A binder for this site on the SHOCT domain-containing protein from Microbacteriaceae faced a chemically mixed surface. The strands presented small polar side chains beside arginines, glutamates and a few nonpolar groups, while the adjoining loops exposed aromatic rings and glycine backbone. The problem was to cover the greasy patches without leaving polar groups buried and unpaired. All structures and judgements of binding described here were computed, and none was measured.

The target sequence was: MRQDAEVALKRFNVVTFGKKKHLERVEAEISPDERIIFITPSNTTFTDHTTRKRETLPGVFVLTSERIIVDSKVLLDQKTFTMPLTEIRSVSVRGNGLTGGYVQLQTQVNTIETLVTYKKDVIRDISEAFTEAIEEAKHVAQRVSAPQDSAPIDLAEQIEKLWNLLQAGVLTQEEFNLKKAELLGRL

The starting design, a helical minibinder of 86 residues, was: DDAPKDYEALNAEYVRIRDIVSLRERLRRLLRLKRRISREIRRLSRDGSEEAKDEVHYLRFLRLEVTFEIRFVIREMRAERRSRRR

Predicted structure:
């Protein structure tokens, strides 16, 4: 299992018992620059806004830095659904925090819902992770230029580059502090 | 293939129940499924092994999802009755 997947599972107190093959398939599809932010076994429901028909896919729900992935296998039928984060119009979390909650994602054509947890303190962290990932993906897409195929960024290396710019007088201390905080994901 | 046997069977049944068009029949099947899940949770909780504890965790997640669907179906049935009375 990828280390980023292990960190996500521990951070959000997720048990993956019995979904090893789903995880392996998802890991094989993740691009080099893509990070797993949240992963859980779950049933994911898609409700079409026009027909109101619901489809439920059992399997694994994944939030990455770029997209939503739902990996499902029932008998011989394997279905993998992906949705770029830029197509998500809104995110909300509902539930009582003691018995569980849904992450609800709205797109132009459907509503996507998945059960994520039943602990209140974890639900807020999950909601923040979804919001931050969606906002960052939209921010990156608005700067459409060269592909983001650079090696995944070592945060220490990026901070060092910012520090060098500060020492060269290109950045003020205030600009450096703001950009550093942005890299650490604290803004 | 490495999923808990009881959880996988009960979850597959839940997914099939979601396709039932009749709200009354869906509710009946959901209530029966919730009782089966609760029974399995009690049985596995007595086991005490780490494998059984993990399966109980999954079954509690499924029971929660079933409970949310029950509430949804009841709301839809109430809305349908109000529509017919107008």
């Amino acid at each position: 299992m990828r280390q980023d997947a292990e960190v996500a599972l521990k951070r959000f107190n997720v048990v993956t018992f019995g979904k090893k093959k789903h995880l392996e398939r998802v890991e094989a599809e993740i691009s080099p620059d893509e990070r797993i932010i949240f992963i859980t076994p779950s049933n994911t429901t898609f409700t079409d806004h026009t027909t109101r028909k619901r489809e439920t896919l059992p399997g694994v729900f994944v939030l990455t830095s770029e997209r939503i992935i739902v990996d499902s296998k029932v008998l011989l039928d394997q279905k993998t659904f992906t949705m770029p984060l830029t197509e998500i119009r809104s995110v909300s979390v509902r539930g009582n925090g003691l018995t569980g909650g849904y992450v609800q994602l709205q797109t132009q054509v459907n509503t996507i819902e998945t059960l994520v947890t039943y602990k209140k303190d974890v639900i807020r962290d999950i909601s923040e992770a979804f919001t931050e990932a969606i906002e960052e993906a939209k921010h990156v897409a608005q700067r459409v230029s060269a592909p983001q195929d650079s090696a995944p960024i070592d945060l220490a290396e990026q901070i060092e580059k910012l520090w060098n710019l500060l020492q060269a007088g290109v950045l003020t201390q205030e600009e450096f502090n703001l950009k550093k905080a942005e890299l650490l994901g604290r803004l | 293939d490495d999923a808990p046997k009881d959880y996988e069977a009960l979850n597959a049944e839940y997914v099939r129940i979601r396709d039932i068009v009749s709200l009354r029949e869906r509710l009946r099947r959901l209530l029966r499924l919730k009782r089966r899940i609760s029974r399995e949770i009690r049985r596995l909780s007595r086991d005490g092994s780490e494998e059984a504890k993990d399966e109980v965790h999954y079954l509690r997640f499924l029971r929660l999802e079933v409970t949310f669907e029950i509430r949804f179906v009841i709301r839809e049935m109430r809305a349908e009755r109000r529509s017919r009375r107008r």

In the starting model, the binder's third helix supplied most of the contacts, running from the target's V15 and F17 past N43, L115 and Y102 to R54. The first helix lay alongside it, near target N43, T45 and P58. A script chose the mutations, all in the binder, and each variant was built on and compared with the best design so far.

The variant E51→D + E65→Q ranked worse than the starting design. In the third helix, E51 had only grazed target F17, and the shorter aspartate held no lasting contact. Glutamine at 65 kept the hydrogen bond to target N43 but rested against L115 instead of N43. Each position lost either reach or charge, though these small shifts did not reveal which mattered.

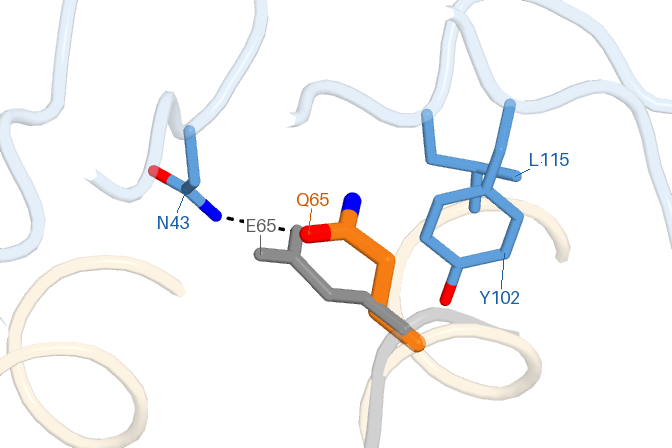
E65→Q is shown near target N43, Y102 and L115, with the old side chain gray, the new one orange and target residues blue. Only one of the repeated predictions is pictured each time, with dashes for its possible hydrogen bonds; the text goes by what most predictions agree on, which may be fewer bonds.

A3→L + Y58→F left predicted binding about the same. Leucine in the binder's N-terminal loop reached target K19, where alanine had just brushed G18. Phenylalanine at 58, in the third helix, lost the hydrogen bond to the backbone of target V15 but still covered V15, F17 and P41. The ring therefore seemed more important than its hydroxyl, although new contacts elsewhere may have offset a loss.

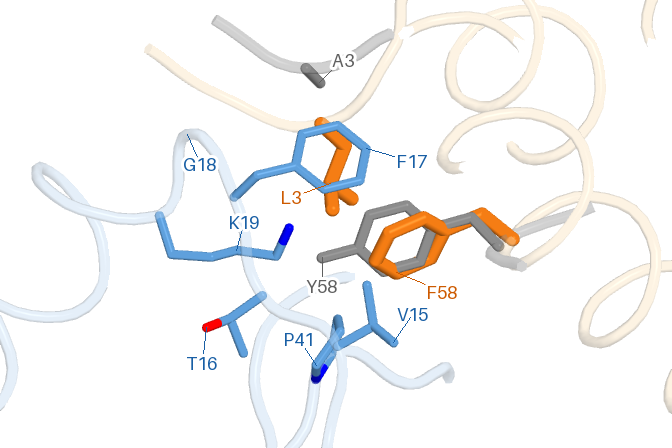
Y58→F and A3→L are shown with target V15, F17, K19 and P41.

E65→S + F68→M was predicted to weaken binding, and the variant could not be placed reliably on the target. Serine was probably too short to reach target N43 as E65 had, and methionine replaced the flat ring that had lain against target Y102 with a flexible chain.

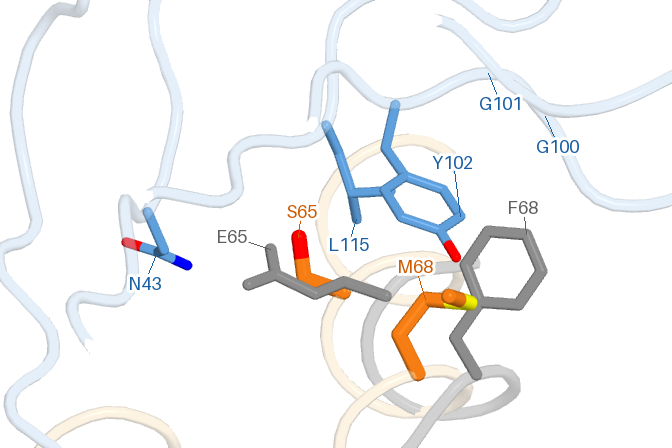
E65→S and F68→M are shown with target N43, Y102 and L115.

With V15→Q + R26→Q + Y58→F + E65→Q, predicted affinity was far lower, and the binding geometry became uncertain. Binder V15, in the first helix, had made a nonpolar contact with target P58, for which a polar amide was plausibly a poor substitute. Removing the second helix's R26 from the vicinity of target R54 should have eased repulsion, but any benefit was hidden among the other changes.

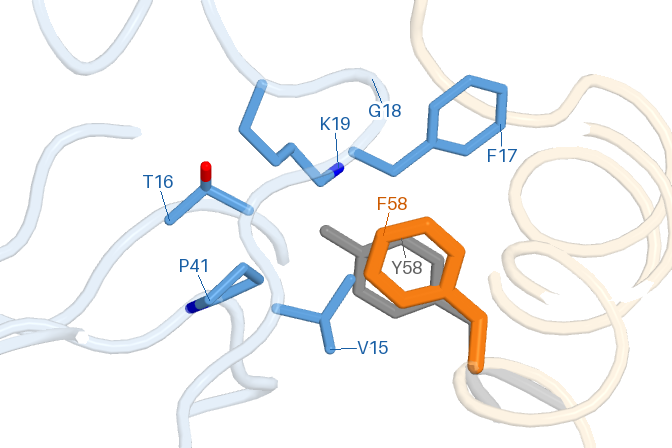
Y58→F is shown near target V15, F17 and P41, with the variant laid onto the earlier design's pose.

N11→L + R26→K + Y58→F + F61→L was inferior by the score. Leucine at 11, in the first helix, exchanged a hydrogen bond to target N43 for contact with P58, and K26 found no stable partner. In the third helix, F61 had spanned target L115, T117 and Y118, whereas leucine reached only Y118. F58 lacked both the backbone hydrogen bond and the contact with target F17. Thinner nonpolar coverage and lost hydrogen bonds probably outweighed the contacts gained elsewhere.

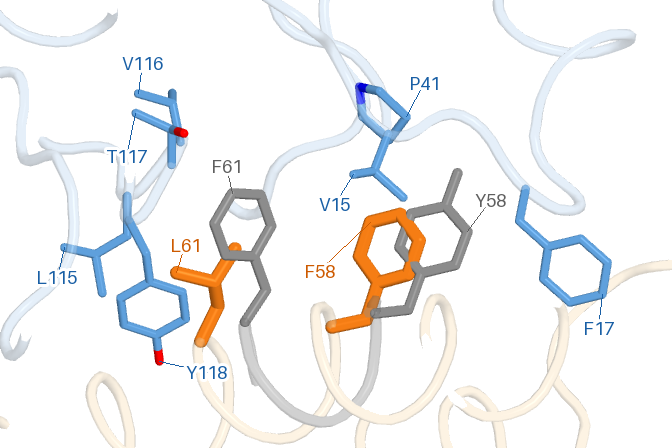
Y58→F and F61→L are shown with target V15, F17, P41, L115 and Y118.

R18→W + L64→S was predicted to impair binding severely, and no dependable complex emerged. In the first helix, R18 had hydrogen-bonded to target T45 despite lying near the like charge of R54. Tryptophan removed that charge but may have been too bulky, while serine gave up the leucine's coverage of the target loop at T99 and G100.

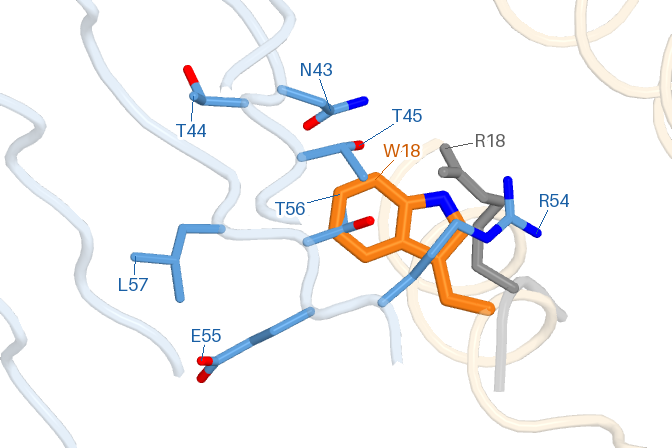
R18→W is shown near target T45, R54 and T56, with the variant laid onto the earlier design's pose.

R18→E + E51→D + L62→F + E65→D also ranked far worse, with no well-defined docking. An acid at 18 might have been expected to complement target R54, but it came with a shortened side chain at 65 and a larger one at 62, where leucine had lightly touched target N43. Either could have disturbed the fit around that asparagine.

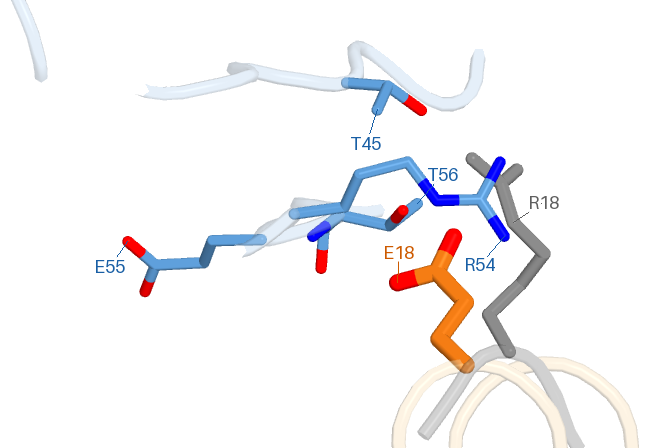
R18→E is shown near target T45, R54 and T56, with the variant laid onto the earlier design's pose.

For N11→W + H57→A + Y58→F + E65→Q, predicted affinity again fell steeply, and the model was too uncertain to give contacts. The mutations altered both binder residues that had hydrogen-bonded to target N43. They also removed the histidine and the tyrosine hydroxyl that had met target V15, so two regions were probably disturbed at once.

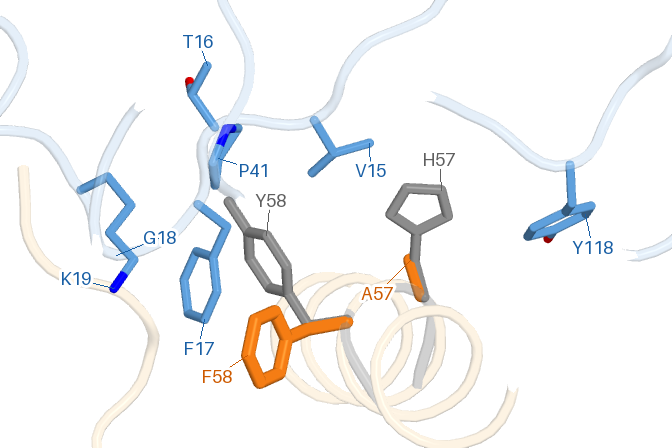
Y58→F and H57→A are shown near target V15, F17 and Y118, with the variant laid onto the earlier design's pose.

A3→N + R18→E was predicted to weaken binding greatly and likewise gave no trustworthy arrangement. Because A3 had scarcely touched the target, suspicion fell mainly on glutamate at 18. Reversing the charge near target R54 was evidently insufficient, perhaps because the acid also lay near target E55.

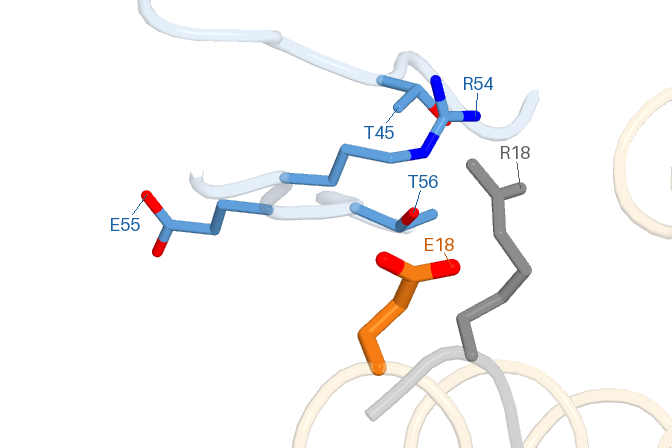
R18→E is shown with target T45, R54, E55 and T56.

L64→H + E65→Q + F68→R + F72→R ranked worse. These third-helix changes did create polar contacts: H64 hydrogen-bonded to target T99, and both arginines formed salt bridges with target E113, while Q65 kept its bond to N43. However, position 72 now held a positive charge beside target R54, against which a ring had rested, and binder Y58 lost contact with target F17. Those costs may have exceeded the gains.

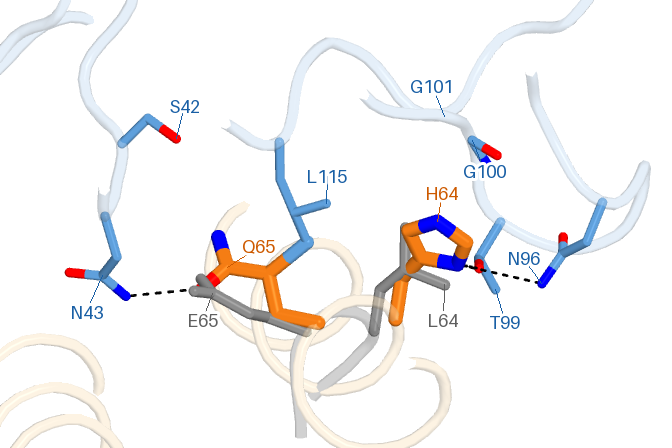
L64→H and E65→Q are shown with target N43, T99, G100 and L115.

Y14→F + H57→E + R60→I + L64→H was predicted to improve binding and became the best design so far. Glutamate at 57 still touched target V15, and added a hydrogen bond to Y118 and a salt bridge with K119. Isoleucine at 60 lay against target Y118, where arginine had made no persistent contact, and H64 touched both T99 and Y118. F14, in the first helix, remained marginal to target N43. The gain plausibly came from surrounding the Y118 ring, even as binder D54 and Y58 lost their hold on target V15, but no single mutation could be credited.

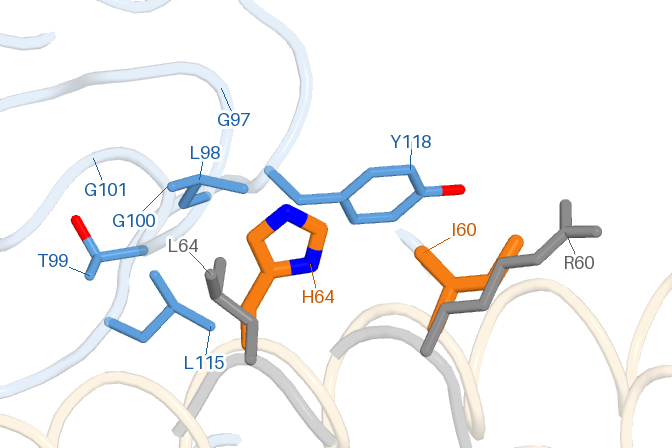
L64→H and R60→I are shown with target L98, T99, G100 and Y118.

On this new background, E51→R + E57→Q made no appreciable difference to predicted affinity and was not retained. R51 had no lasting partner. Q57 lost the salt bridge with target K119 but preserved the contact with V15 and the hydrogen bond to Y118, suggesting that the ion pair was dispensable.

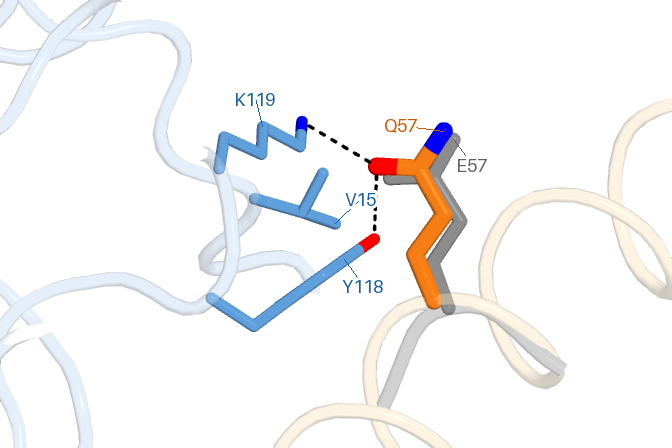
E57→Q is shown with target V15, Y118 and K119.

F14→W + E57→R was far inferior by the score, and its position on the target was unresolved. Arginine at 57 would have brought a positive charge toward target K119, a harsher change than neutralization. The larger ring at 14 may also have crowded target N43.

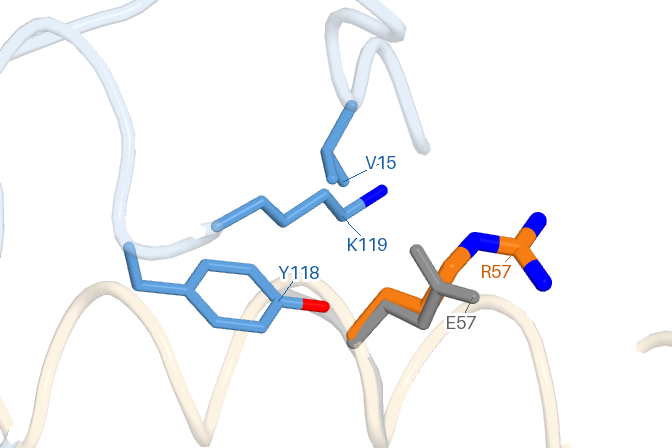
E57→R is shown near target V15, Y118 and K119, with the variant laid onto the earlier design's pose.

R18→Y + F72→M was predicted to impair binding markedly. Tyrosine touched target T56 but lost the arginine's hydrogen bond to T45, and methionine only skimmed target R54 and E113. An aromatic face can lie favorably along an arginine, so losing the ring at 72 was a plausible cause that new contacts elsewhere failed to offset.

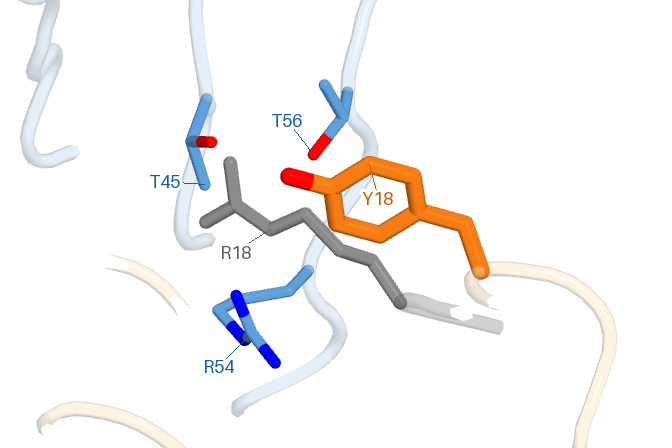
R18→Y is shown with target T45, R54 and T56.

R18→P + F68→H was predicted to strengthen binding, and both mutations were carried forward. Proline gave up the bond to target T45 but sat against R54 without repelling it. Although proline often disrupts helices, its compact, uncharged ring may have suited this spot better than the aromatic or acidic replacements. H68 kept the contact with target Y102, lost that with T99 and gained a hydrogen bond to E113. Nearby, binder E76 formed a salt bridge with target R52, and R26 no longer lay close to R54.

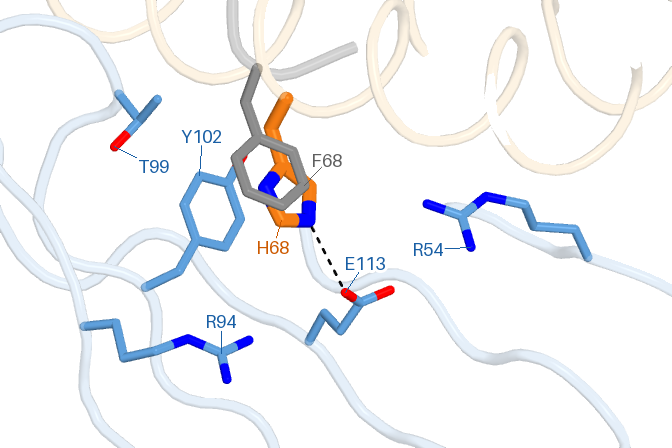
F68→H is shown with target T99, Y102 and E113.

F61→T + F72→L ranked far worse than that design. F61 had touched target F17, S42, L115 and Y118, of which threonine retained only L115, and leucine at 72 hardly reached target R54. The contacts of binder P18 with R54, H68 with E113 and E76 with R52 also disappeared, suggesting that the two rings had helped to seat the wider interface.

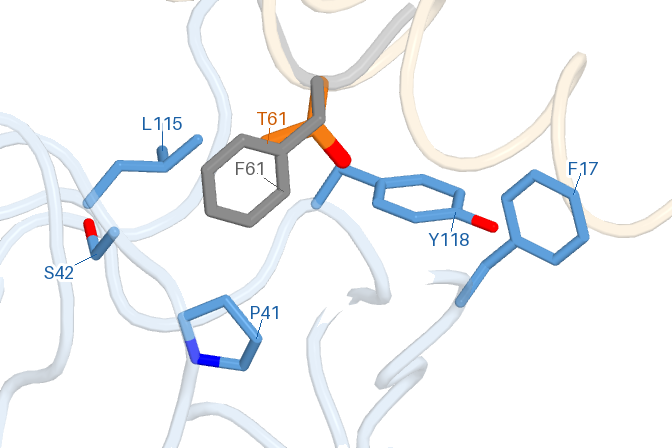
F61→T is shown with target F17, S42, L115 and Y118.

D54→E + F72→W was superior by the score and was kept. Glutamate at 54, in the third helix, just reached target G18, whereas aspartate had by then no steady partner. Tryptophan lay against target R54 as phenylalanine had. Its broader, electron-rich ring may have suited the arginine better, although the contacts changed too little to establish this.

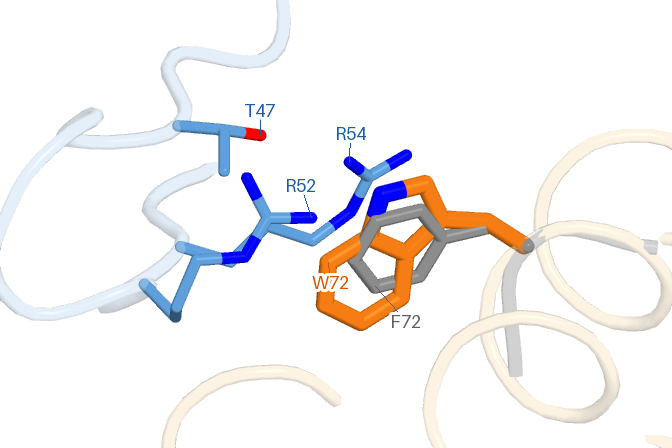
F72→W is shown with target T47, R52 and R54.

The best design overall thus carried Y14→F + R18→P + D54→E + H57→E + R60→I + L64→H + F68→H + F72→W. It ranked far better than the starting design, and its interface was predicted with confidence.

Its sequence was: DDAPKDYEALNAEFVRIPDIVSLRERLRRLLRLKRRISREIRRLSRDGSEEAKEEVEYLIFLRHEVTHEIRWVIREMRAERRSRRR

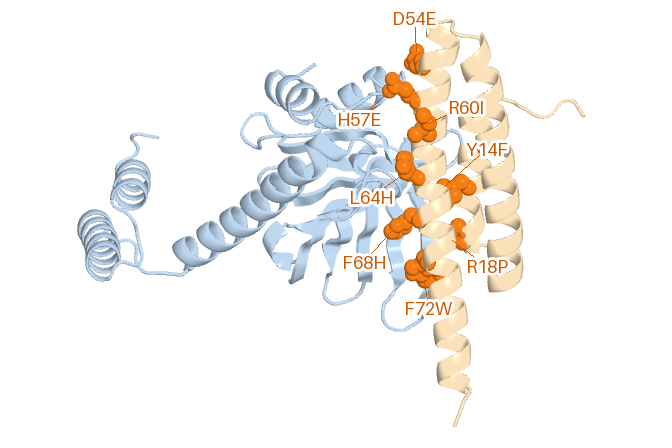
The final complex is shown with the target pale blue, the binder pale orange and the side chains that differ from the start as orange spheres.

Taken together, the predictions favored an interface carried by rings along the binder's third helix: one at 58 against target F17, phenylalanine at 61 among F17, S42, L115 and Y118, and tryptophan at 72 against R54. Histidines suited 64, which finally hydrogen-bonded to the backbone of target L98 and G100, and 68, beside target Y102 and E113. Target Y118 was best met by a nonpolar side chain at 60 and glutamate or glutamine at 57. The favored design kept binder N11 and E65 bonded to target N43, binder V15 against target P58, and a compact proline at 18. Its acids at 8, 69 and 76 paired with target K19, R54 and R52, respectively.

The predictions disfavored variants that removed the ring at 61 or 72, replaced E65, put an aromatic or acidic residue at 18, or introduced arginine facing target R54 or K119. Since every variant combined mutations, these preferences remained inferences about individual positions.